Tuning an antibody against a PIN domain protein

The starting design was an antibody Fv, a pair of heavy and light variable domains, that sat across several helices and loops of a PIN domain-containing protein from Alphaproteobacteria. Every structure and binding outcome here was predicted by computer, and none was measured in an experiment.

Target sequence: MPCVLDASAVLCLLFSEKGADMVEARLGDASISVVNYTEVLSKLVDRGLDAEEAIRDLSDLDITVLPVGQEVAEEAARLRGLSKEAGLSLGDRFCLALARGLGVPAVTTDRAWKDIAKSAGIKVELVR

Starting design: VH: QVQLQQSRAELARPGASVKMSCKASGYTSLVLPFQWVKQRPGQALEWIGYIILADGEIKNNQKFKDKATLTADKSSSTAYMQLSSLTSDDSAVYYCARPDRREFYWGQGTTLTVSS VL: DIVLTQSPAILSVTPGDSVSLSCRASQSVGTDLHWYQQRSHESPRLLITYASSLMSGIPSRFSGNGSGTDFTLNINSVETEDFGMYFCQQDYNDPYTFGGGTKLEIK

Computed backbone of the complex, before any changes:
């Protein structure tokens, strides 16, 4: 079943954290928005990789990177009110917006997304 | 397929220093730790510490802080451990190990013998 | 330091038997408890991570359970290649520590 991965889920796998096995099981049919893809790369660079090393680490996962357009950006803006008190970032809202637009679950390590899922009609799978 | 190749067995005298290596072959992410573990015959494994090649972060078991010095060469994917002021208690097999996604790789071990 | 106490120290079994190995922590480690196998003259091999997650390439006859202070490694229908030492290890707190091991030997 297709899904959209949050940056936290991808980082969980890359750092071999608790829940990595659940993320690995979803890779065969997983997508990530270009916004969240950039977020993952930025975290790897913060940890000392250069950009090419970070890109190589991520490319080995074979996750489909999807562009985001104006419609997804507008949906991410519509999620602002529901997500602000839960502390969800702009990147988190892009992940949720893309998942809703595709009609597939969003996969995350953050329990706060469960409440947003109910309110916004978005399926969320928690890995951890 | 990642393999961890450790340097050859060492024979040393008390008071000396030795430096052993652990080289990763194949691609492995530089953000994951190279860990070092000591095993004396008939005793439990002891965690010495780790080094992360991407930024040089080191974490040491306090027990080994003055005994083991961890370094690395990022360009060759090689971690090093220097043991100083050797005593007979330092005679052991020393392993390097590291995670990589759903795998966990161990080197073959380096045997250190400290004798007069 | 968190002390991990393994029992029994030696477990003598016949191939085909099912066994359970115990690891008890001196304080809670949550699920940050990992199981290793070490056959004679070999490097350790990680079997189970985070108490219950089976590593890639490890046979399904191995399983783990527990949380907090009490953990179990199960081997369903022991095979001849399973004989050797089994260690638990925690990485919840510094320093990381290992248990003293359980030797699984042929009866």
């Amino acid at each position: 079943m297709p899904c959209v991965l949050d940056a936290s889920a991808v980082l969980c796998l890359l750092f071999s954290e608790k829940g990595a096995d659940m993320v690995e099981a979803r890779l065969g049919d997983a997508s990530i928005s270009v916004v969240n893809y950039t977020e993952v790369l930025s975290k790897l660079v913060d940890r000392g990789l250069d950009a090419e090393e970070a890109i190589r680490d991520l490319s080995d996962l074979d996750i489909t990177v999807l562009p985001v357009g104006q419609e997804v950006a507008e949906e991410a803006a519509r999620l602002r009110g529901l997500s602000k008190e839960a502390g969800l970032s702009l990147g988190d809202r892009f992940c949720l917006a893309l998942a809703r637009g595709l009609g597939v679950p969003a996969v995350t390590t953050d329990r706060a997304w469960k409440d947003i899922a109910k309110s916004a009609g978005i399926k969320v799978e928690l890995v951890r | 397929q990642v393999q961890l190749q450790q340097s050859r067995a060492e024979l040393a005298r008390p008071g000396a220093s030795v430096k052993m290596s652990c080289k990763a072959s194949g691609y492995t992410s530089l953000v994951l730790p190279f860990q070092w573990v000591k095993q004396r015959p008939g005793q439990a494994l002891e965690w010495i510490g780790y080094i992360i090649l991407a930024d040089g972060e080191i974490k040491n078991n306090q027990k080994f802080k003055d005994k083991a010095t961890l370094t690395a060469d990022k360009s060759s994917s090689t971690a090093y451990m220097q043991l100083s002021s050797l005593t007979s208690d330092d005679s052991a097999v020393y392993y390097c190990a590291r995670p990589d996604r759903r795998e966990f790789y161990w080197g073959q071990g380096t045997t250190l013998t400290v004798s007069s | 330091d968190i002390v991990l106490t393994q029992s029994p120290a030696i477990l003598s079994v016949t191939p085909g038997d099912s066994v359970s190995l115990s690891c008890r922590a001196s304080q809670s480690v949550g699920t940050d408890l990992h199981w290793y196998q070490q056959r004679s003259h070999e490097s350790p091999r990680l079997l189970i991570t985070y108490a219950s997650s089976l590593m890639s390439g490890i046979p399904s006859r191995f399983s783990g359970n527990g949380s907090g202070t009490d953990f179990t490694l199960n081997i369903n229908s022991v095979e001849t290649e399973d004989f050797g030492m089994y260690f638990c290890q925690q990485d919840y707190n510094d320093p990381y520590t290992f248990g003293g091991g359980t030797k699984l030997e042929i009866k």

Residues are numbered sequentially along each chain, and the antibody's are labelled heavy or light. The first heavy loop, CDR-H1, laid hydrophobic side chains on target Phe15, Leu44 and Leu49 and hydrogen-bonded to target Asp57. In CDR-H3, heavy Arg101 and Arg102 both reached target Glu24. Light Thr31 in CDR-L1, with light Tyr50 and Ser53 in CDR-L2, met target Glu17, Lys18 and Asp21.

1. Heavy L30F and L32N replaced two CDR-H1 leucines that rested on target Leu49 and Phe15, respectively. The predicted result was an improvement in binding, and this variant became the running best. Heavy Phe30 lay against target Glu53, heavy Asn32 grazed target Leu14, and heavy Arg102 picked up target Ala20, although a hydrogen bond and a salt bridge disappeared elsewhere. The broader ring may have covered the helix better, but neither mutation was tested alone.

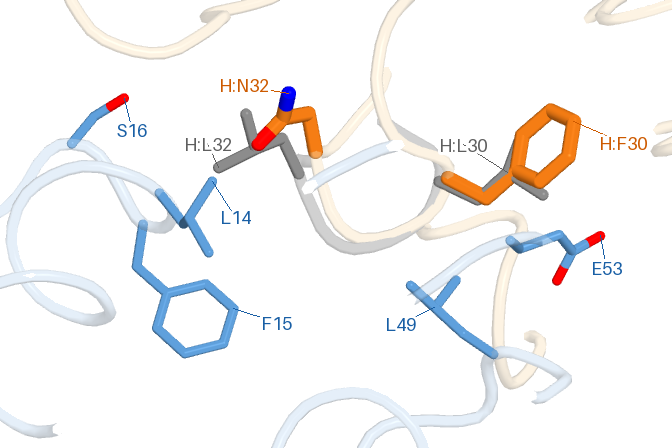
Heavy L30F and L32N near target Leu14, Phe15, Ser16, Leu49 and Glu53, with old side chains gray, new ones orange and target residues blue. Only one of the repeated predictions is pictured each time, with dashes for its possible hydrogen bonds; only those that persist from model to model count as bonds in the text.

2. Light S53H changed a serine that hydrogen-bonded to target Asp21. Predicted affinity decreased relative to the running best. The histidine kept that bond, while heavy Arg102 lost its contact with target Ala20. The ring seemed to add bulk without adding an interaction, though these small changes do not clearly explain the decline.

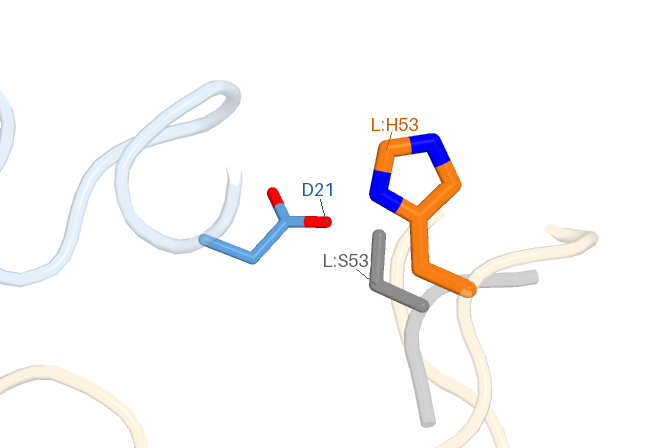
Light S53H beside target Asp21.

3. Heavy R102S shortened the CDR-H3 arginine that lay across target Ala20, Asp21 and Glu24. For this binder, modelled association was favored over the running best, and the mutation was carried forward. The serine still touched the first two residues and now hydrogen-bonded to target Glu24 through both backbone and side chain. Heavy Tyr27, Pro99 and Arg101 also gained packing with target Asp60, Ser16 and Glu24, respectively. An arginine looks like a natural partner for two acids, but a small hydroxyl side chain probably let the loop settle closer.

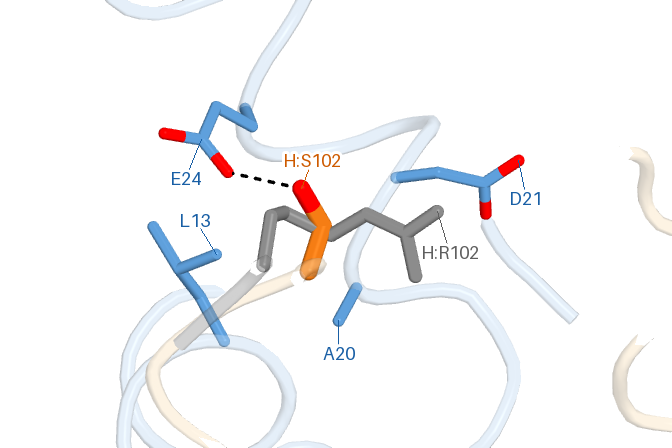
Heavy R102S with target Leu13, Ala20, Asp21 and Glu24.

4. Light Y50E replaced a tyrosine that leaned on target Glu17 and Lys18 and hydrogen-bonded to the lysine's backbone. Computed binding was weaker than that of the running best. The glutamate retained only the packing against target Lys18. Losing the ring's flat surface was a likely cost, and placing an acid near target Glu17 may have added another.

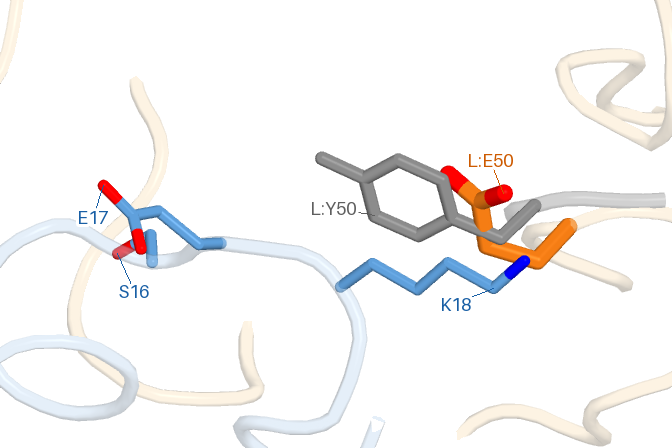
Light Y50E with target Ser16, Glu17 and Lys18.

5. Heavy S29D, heavy S102H and light S53F replaced three serines. The first hydrogen-bonded to target Asp57, the second bonded to target Glu24, and the third brushed target Asp21. Predicted affinity showed a steep decline from the running best. The complex could not be modelled reliably, leaving no new contacts to read. Repulsion between heavy Asp29 and target Asp57 is plausible, as is crowding at heavy position 102, but the effects cannot be separated.

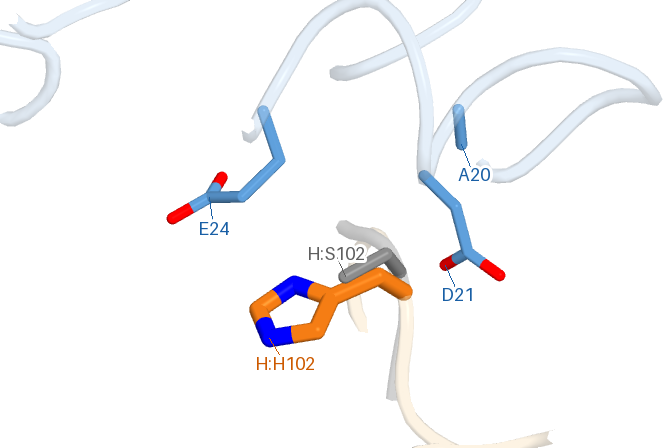
Heavy S102H with target Ala20, Asp21 and Glu24.

6. Heavy F30I and S102D altered the ring on target Leu49 and Glu53 and the serine bonded to target Glu24. The result was a large predicted loss of binding, and the antibody's placement became uncertain. An aspartate facing target Asp21 and Glu24 would bring three negative charges together, which may have hurt, though losing the ring could also have contributed.

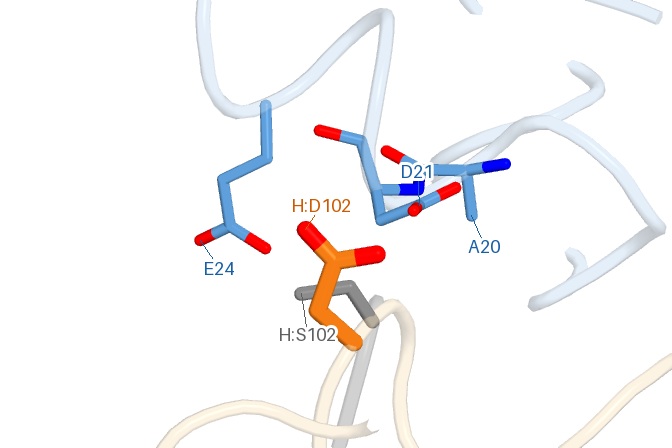
Heavy S102D, overlaid on the earlier design's pose, with target Ala20, Asp21 and Glu24.

7. Light T31D put an acid in place of the threonine that hydrogen-bonded to target Lys18. Predicted affinity roughly matched the running best, which stayed unchanged. The aspartate formed a salt bridge with the same lysine. Charged groups give up favorable interactions with water when they pair, so the exchange may have been close to even.

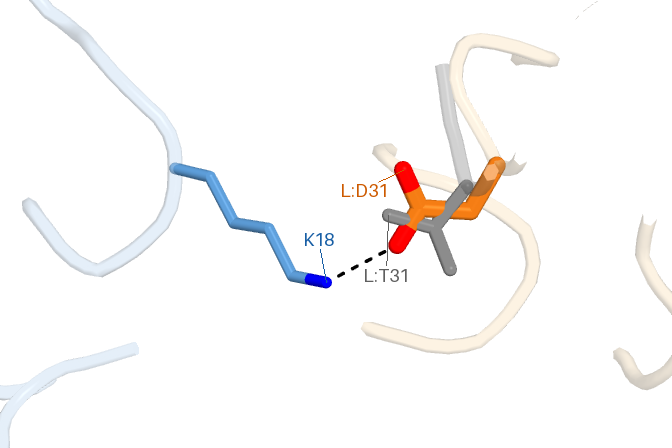
Light T31D beside target Lys18.

8. Heavy I52T was paired with light T31D, changing a CDR-H2 isoleucine that skimmed target Arg47 and the threonine bonded to target Lys18. Modelled association was on par with the running best, and neither mutation was adopted here. Light Asp31 again made its salt bridge, with some added packing, while heavy Thr52 had no lasting contact with the target. The isoleucine's faint contact apparently counted for little.

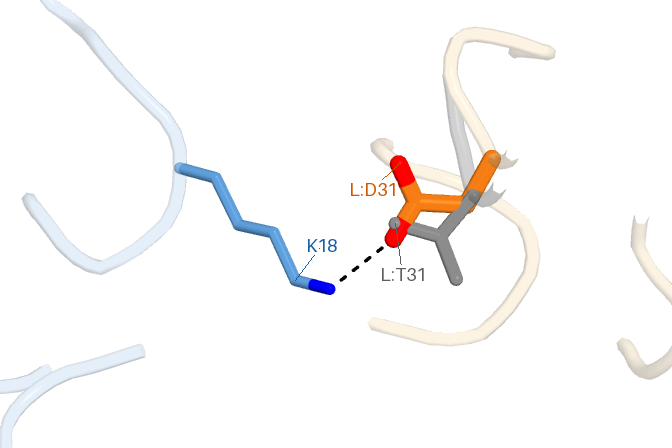
Light T31D and target Lys18 in the paired variant.

9. Heavy S102Y put a large ring where the serine touched target Ala20 and Asp21 and bonded to target Glu24. This variant was predicted to bind more weakly than the running best. The tyrosine touched all three residues but made neither hydrogen bond. Next door, heavy Arg101 lost its packing against target Glu24 and its bond to the backbone of target Asp60. Bulk here seemed to unsettle the neighboring residue too.

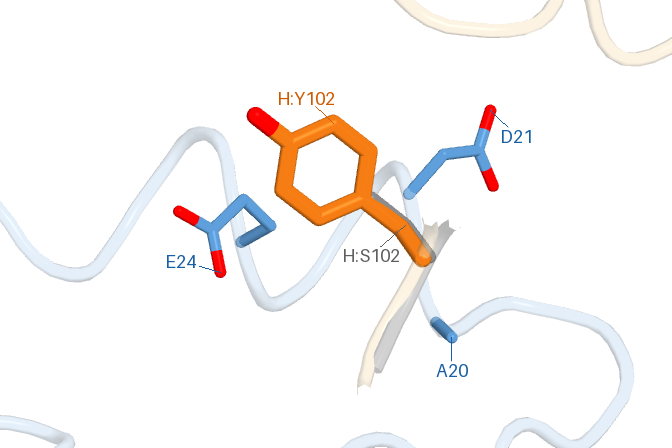
Heavy S102Y with target Ala20, Asp21 and Glu24.

10. Heavy Y27H, heavy N32D and light Y50L came together. Heavy Tyr27 had spanned target Arg56, Asp57 and Asp60, bonding twice to Asp57. Heavy Asn32 had bonded to the backbone of target Leu14, and light Tyr50 had covered target Glu17 and Lys18. Computed affinity fell far below the running best. Both new heavy residues made only glancing contacts, and light Leu50 kept just target Lys18. Heavy Ser102 and light Thr31 each lost a hydrogen bond as well, suggesting a general loosening that cannot be assigned to one mutation.

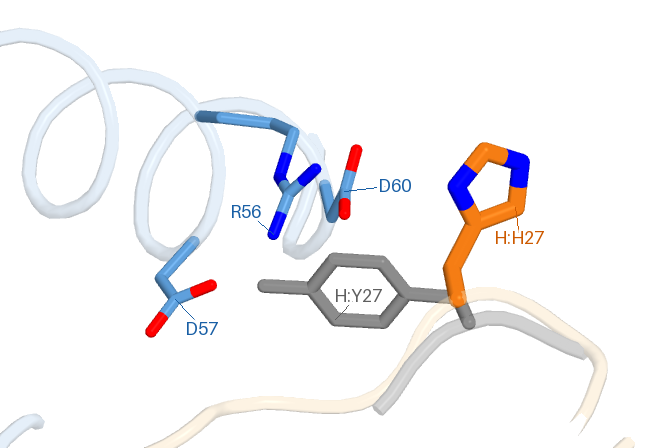
Heavy Y27H with target Arg56, Asp57 and Asp60.

11. Heavy S102Y and light Y50F changed the serine bonded to target Glu24 and the tyrosine bonded to the backbone of target Lys18. The predicted result was a loss of binding. Light Phe50 preserved the ring's packing without the bond, while heavy Tyr102 repeated the pattern of variant 9, including the contacts lost by heavy Arg101. That resemblance made the heavy mutation the likelier cause.

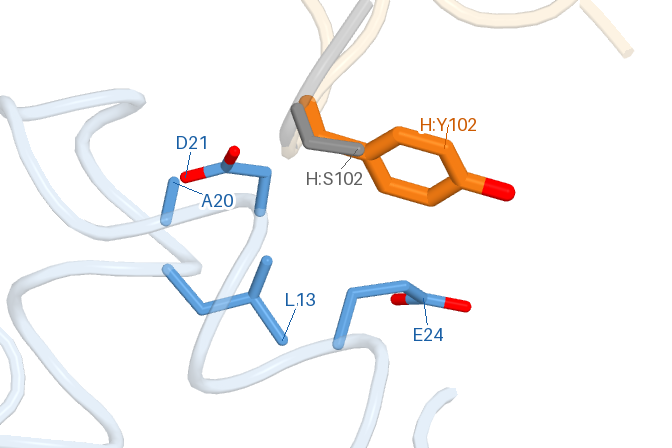
Heavy S102Y with target Leu13, Ala20, Asp21 and Glu24.

12. Heavy I52V trimmed one carbon from the isoleucine that just reached target Arg47. Expected affinity was about level with the running best, so the isoleucine stayed. Like threonine before it, valine made no persistent contact, suggesting that this position lay at the fringe of the interface.

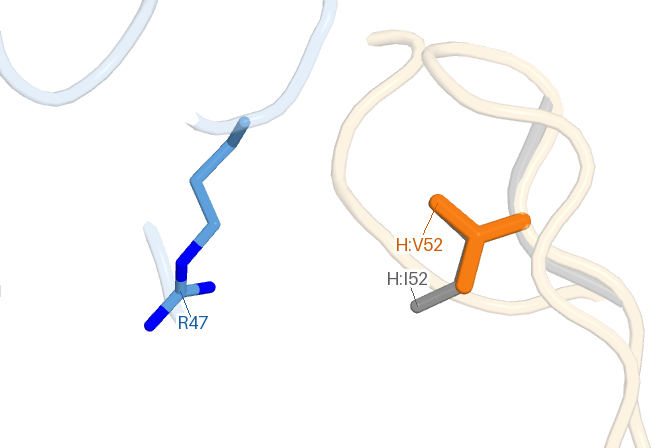
Heavy I52V beside target Arg47.

13. Heavy S29G and D100S removed a serine that hydrogen-bonded to target Asp57 and a CDR-H3 aspartate that grazed target Ser16. Modelled association was strongly disfavored relative to the running best, and no dependable binding geometry emerged. Glycine has no hydroxyl to offer and makes a loop more flexible, while the aspartate may have helped shape CDR-H3. Either change could have been responsible.

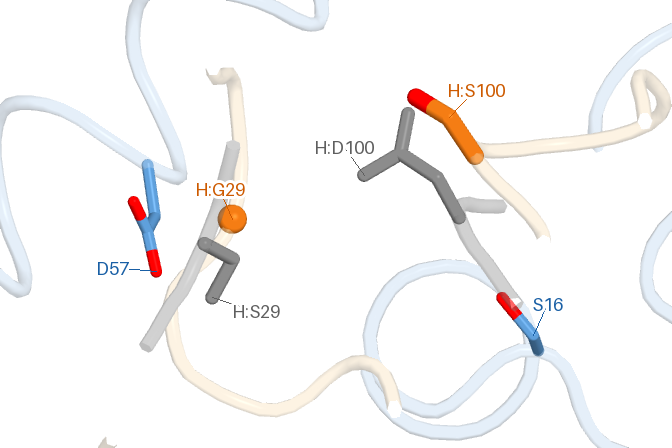
Heavy S29G and D100S with target Ser16 and Asp57.

14. Light Y50F, on its own, took the hydroxyl off the tyrosine that covered target Glu17 and Lys18 and bonded to the latter's backbone. Predicted binding was comparable to that of the running best, which kept its tyrosine. Phenylalanine lost the bond but still lay against both residues. Together with variant 4, this suggested that the ring mattered more than its hydroxyl, and it supported blaming heavy S102Y in variant 11.

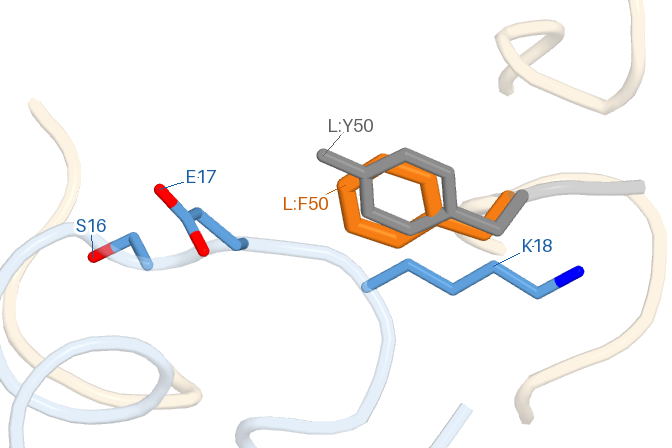
Light Y50F with target Ser16, Glu17 and Lys18.

15. Heavy D55L, heavy S102L and light S53T replaced a CDR-H2 aspartate that brushed target Arg47 and Gly48, the serine bonded to target Glu24, and the serine just touching target Asp21. Computed affinity declined sharply from the running best. All three new side chains packed against those target residues, but the hydrogen bonds from heavy position 102 vanished, and heavy Arg101 lost the same contacts as in variant 9. Extra packing apparently could not replace that polar network, although each mutation's share is unknown.

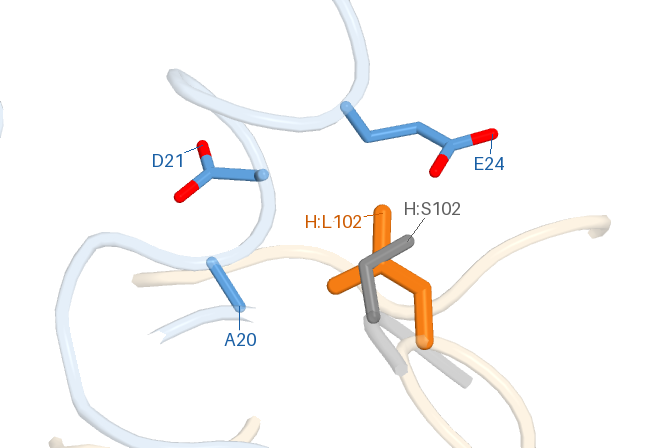
Heavy S102L with target Ala20, Asp21 and Glu24.

16. Heavy R101P replaced an arginine that lay against target Leu13, Glu24 and Leu61, bonded to the backbone of target Asp60, and used its own backbone to bond to target Ser16. The result was a severe predicted loss of binding, with no trustworthy arrangement of the complex. Proline lacks arginine's reach, charge and backbone amide hydrogen, and it restricts loop shape, so it probably removed several interactions at once.

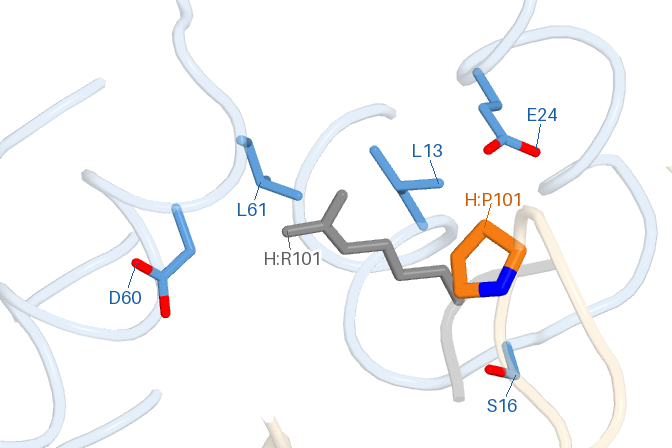
Heavy R101P with target Leu13, Ser16, Glu24, Asp60 and Leu61.

17. Heavy T28V, light T31D and light S53R changed a CDR-H1 threonine with no stable target contact, the threonine bonded to target Lys18, and the serine skimming target Asp21. Predicted affinity increased relative to the running best, and all three were kept. Light Arg53 formed a salt bridge with target Asp21 and bonded to the backbone of target Arg128. It also lay against the like-charged target Lys18, whose salt bridge with light Asp31 may have eased the repulsion. Heavy Val28 grazed target Arg56, and heavy Arg101 gained a salt bridge with target Asp60. Light T31D alone had made little difference, so the gain presumably needed at least one of the other mutations.

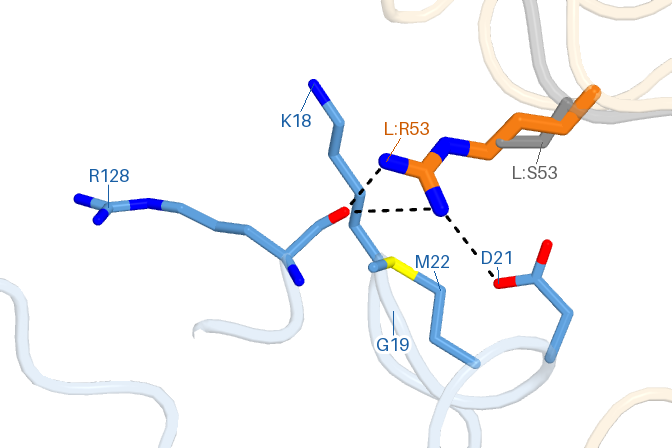
Light S53R with target Lys18, Gly19, Asp21, Met22 and Arg128.

Variant 17 was the best design overall, carrying heavy T28V, L30F, L32N and R102S with light T31D and S53R. Its interface was modelled with confidence, and its predicted binding was far better than that of the starting design.

Final design: VH: QVQLQQSRAELARPGASVKMSCKASGYVSFVNPFQWVKQRPGQALEWIGYIILADGEIKNNQKFKDKATLTADKSSSTAYMQLSSLTSDDSAVYYCARPDRSEFYWGQGTTLTVSS VL: DIVLTQSPAILSVTPGDSVSLSCRASQSVGDDLHWYQQRSHESPRLLITYASRLMSGIPSRFSGNGSGTDFTLNINSVETEDFGMYFCQQDYNDPYTFGGGTKLEIK

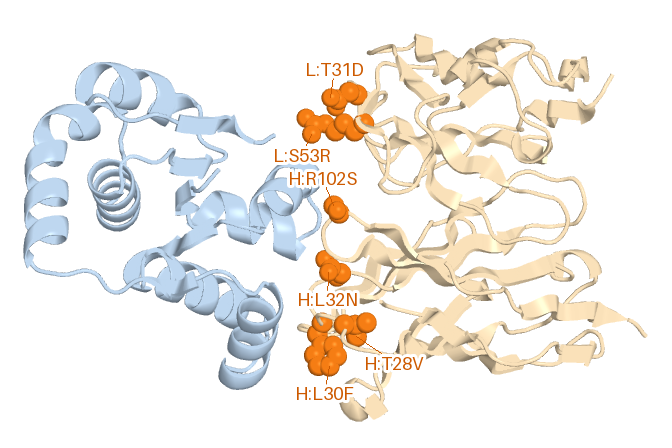
The whole final complex, with the target pale blue, the binder pale orange and the side chains that differ from the start as orange spheres.

Against this target, the predictions favored a binder that met the acidic helices with well-placed hydrogen-bond donors. In CDR-H3, that meant a long, positive heavy Arg101 reaching target Glu24 and Asp60, beside a small, polar heavy Ser102. In CDR-H1, heavy Tyr27 and Ser29 bonded to target Asp57, while hydrophobic heavy Phe30 and Val31 covered the patch around target Phe15 and Leu49, and neutral heavy Asn32 bonded to the target backbone. The case for these CDR-H1 residues rested on contacts and combined mutations.

On the light chain, the predictions favored an aromatic ring at position 50 and accepted threonine or aspartate at position 31. Arginine at light position 53 belonged to the best combination, whereas histidine there was disfavored. The clearest things to avoid were proline at heavy position 101, bulk at heavy position 102 and glutamate at light position 50. Acids facing the target's own acids, at heavy positions 29 and 102, were also suspect, though they were tried only alongside other mutations.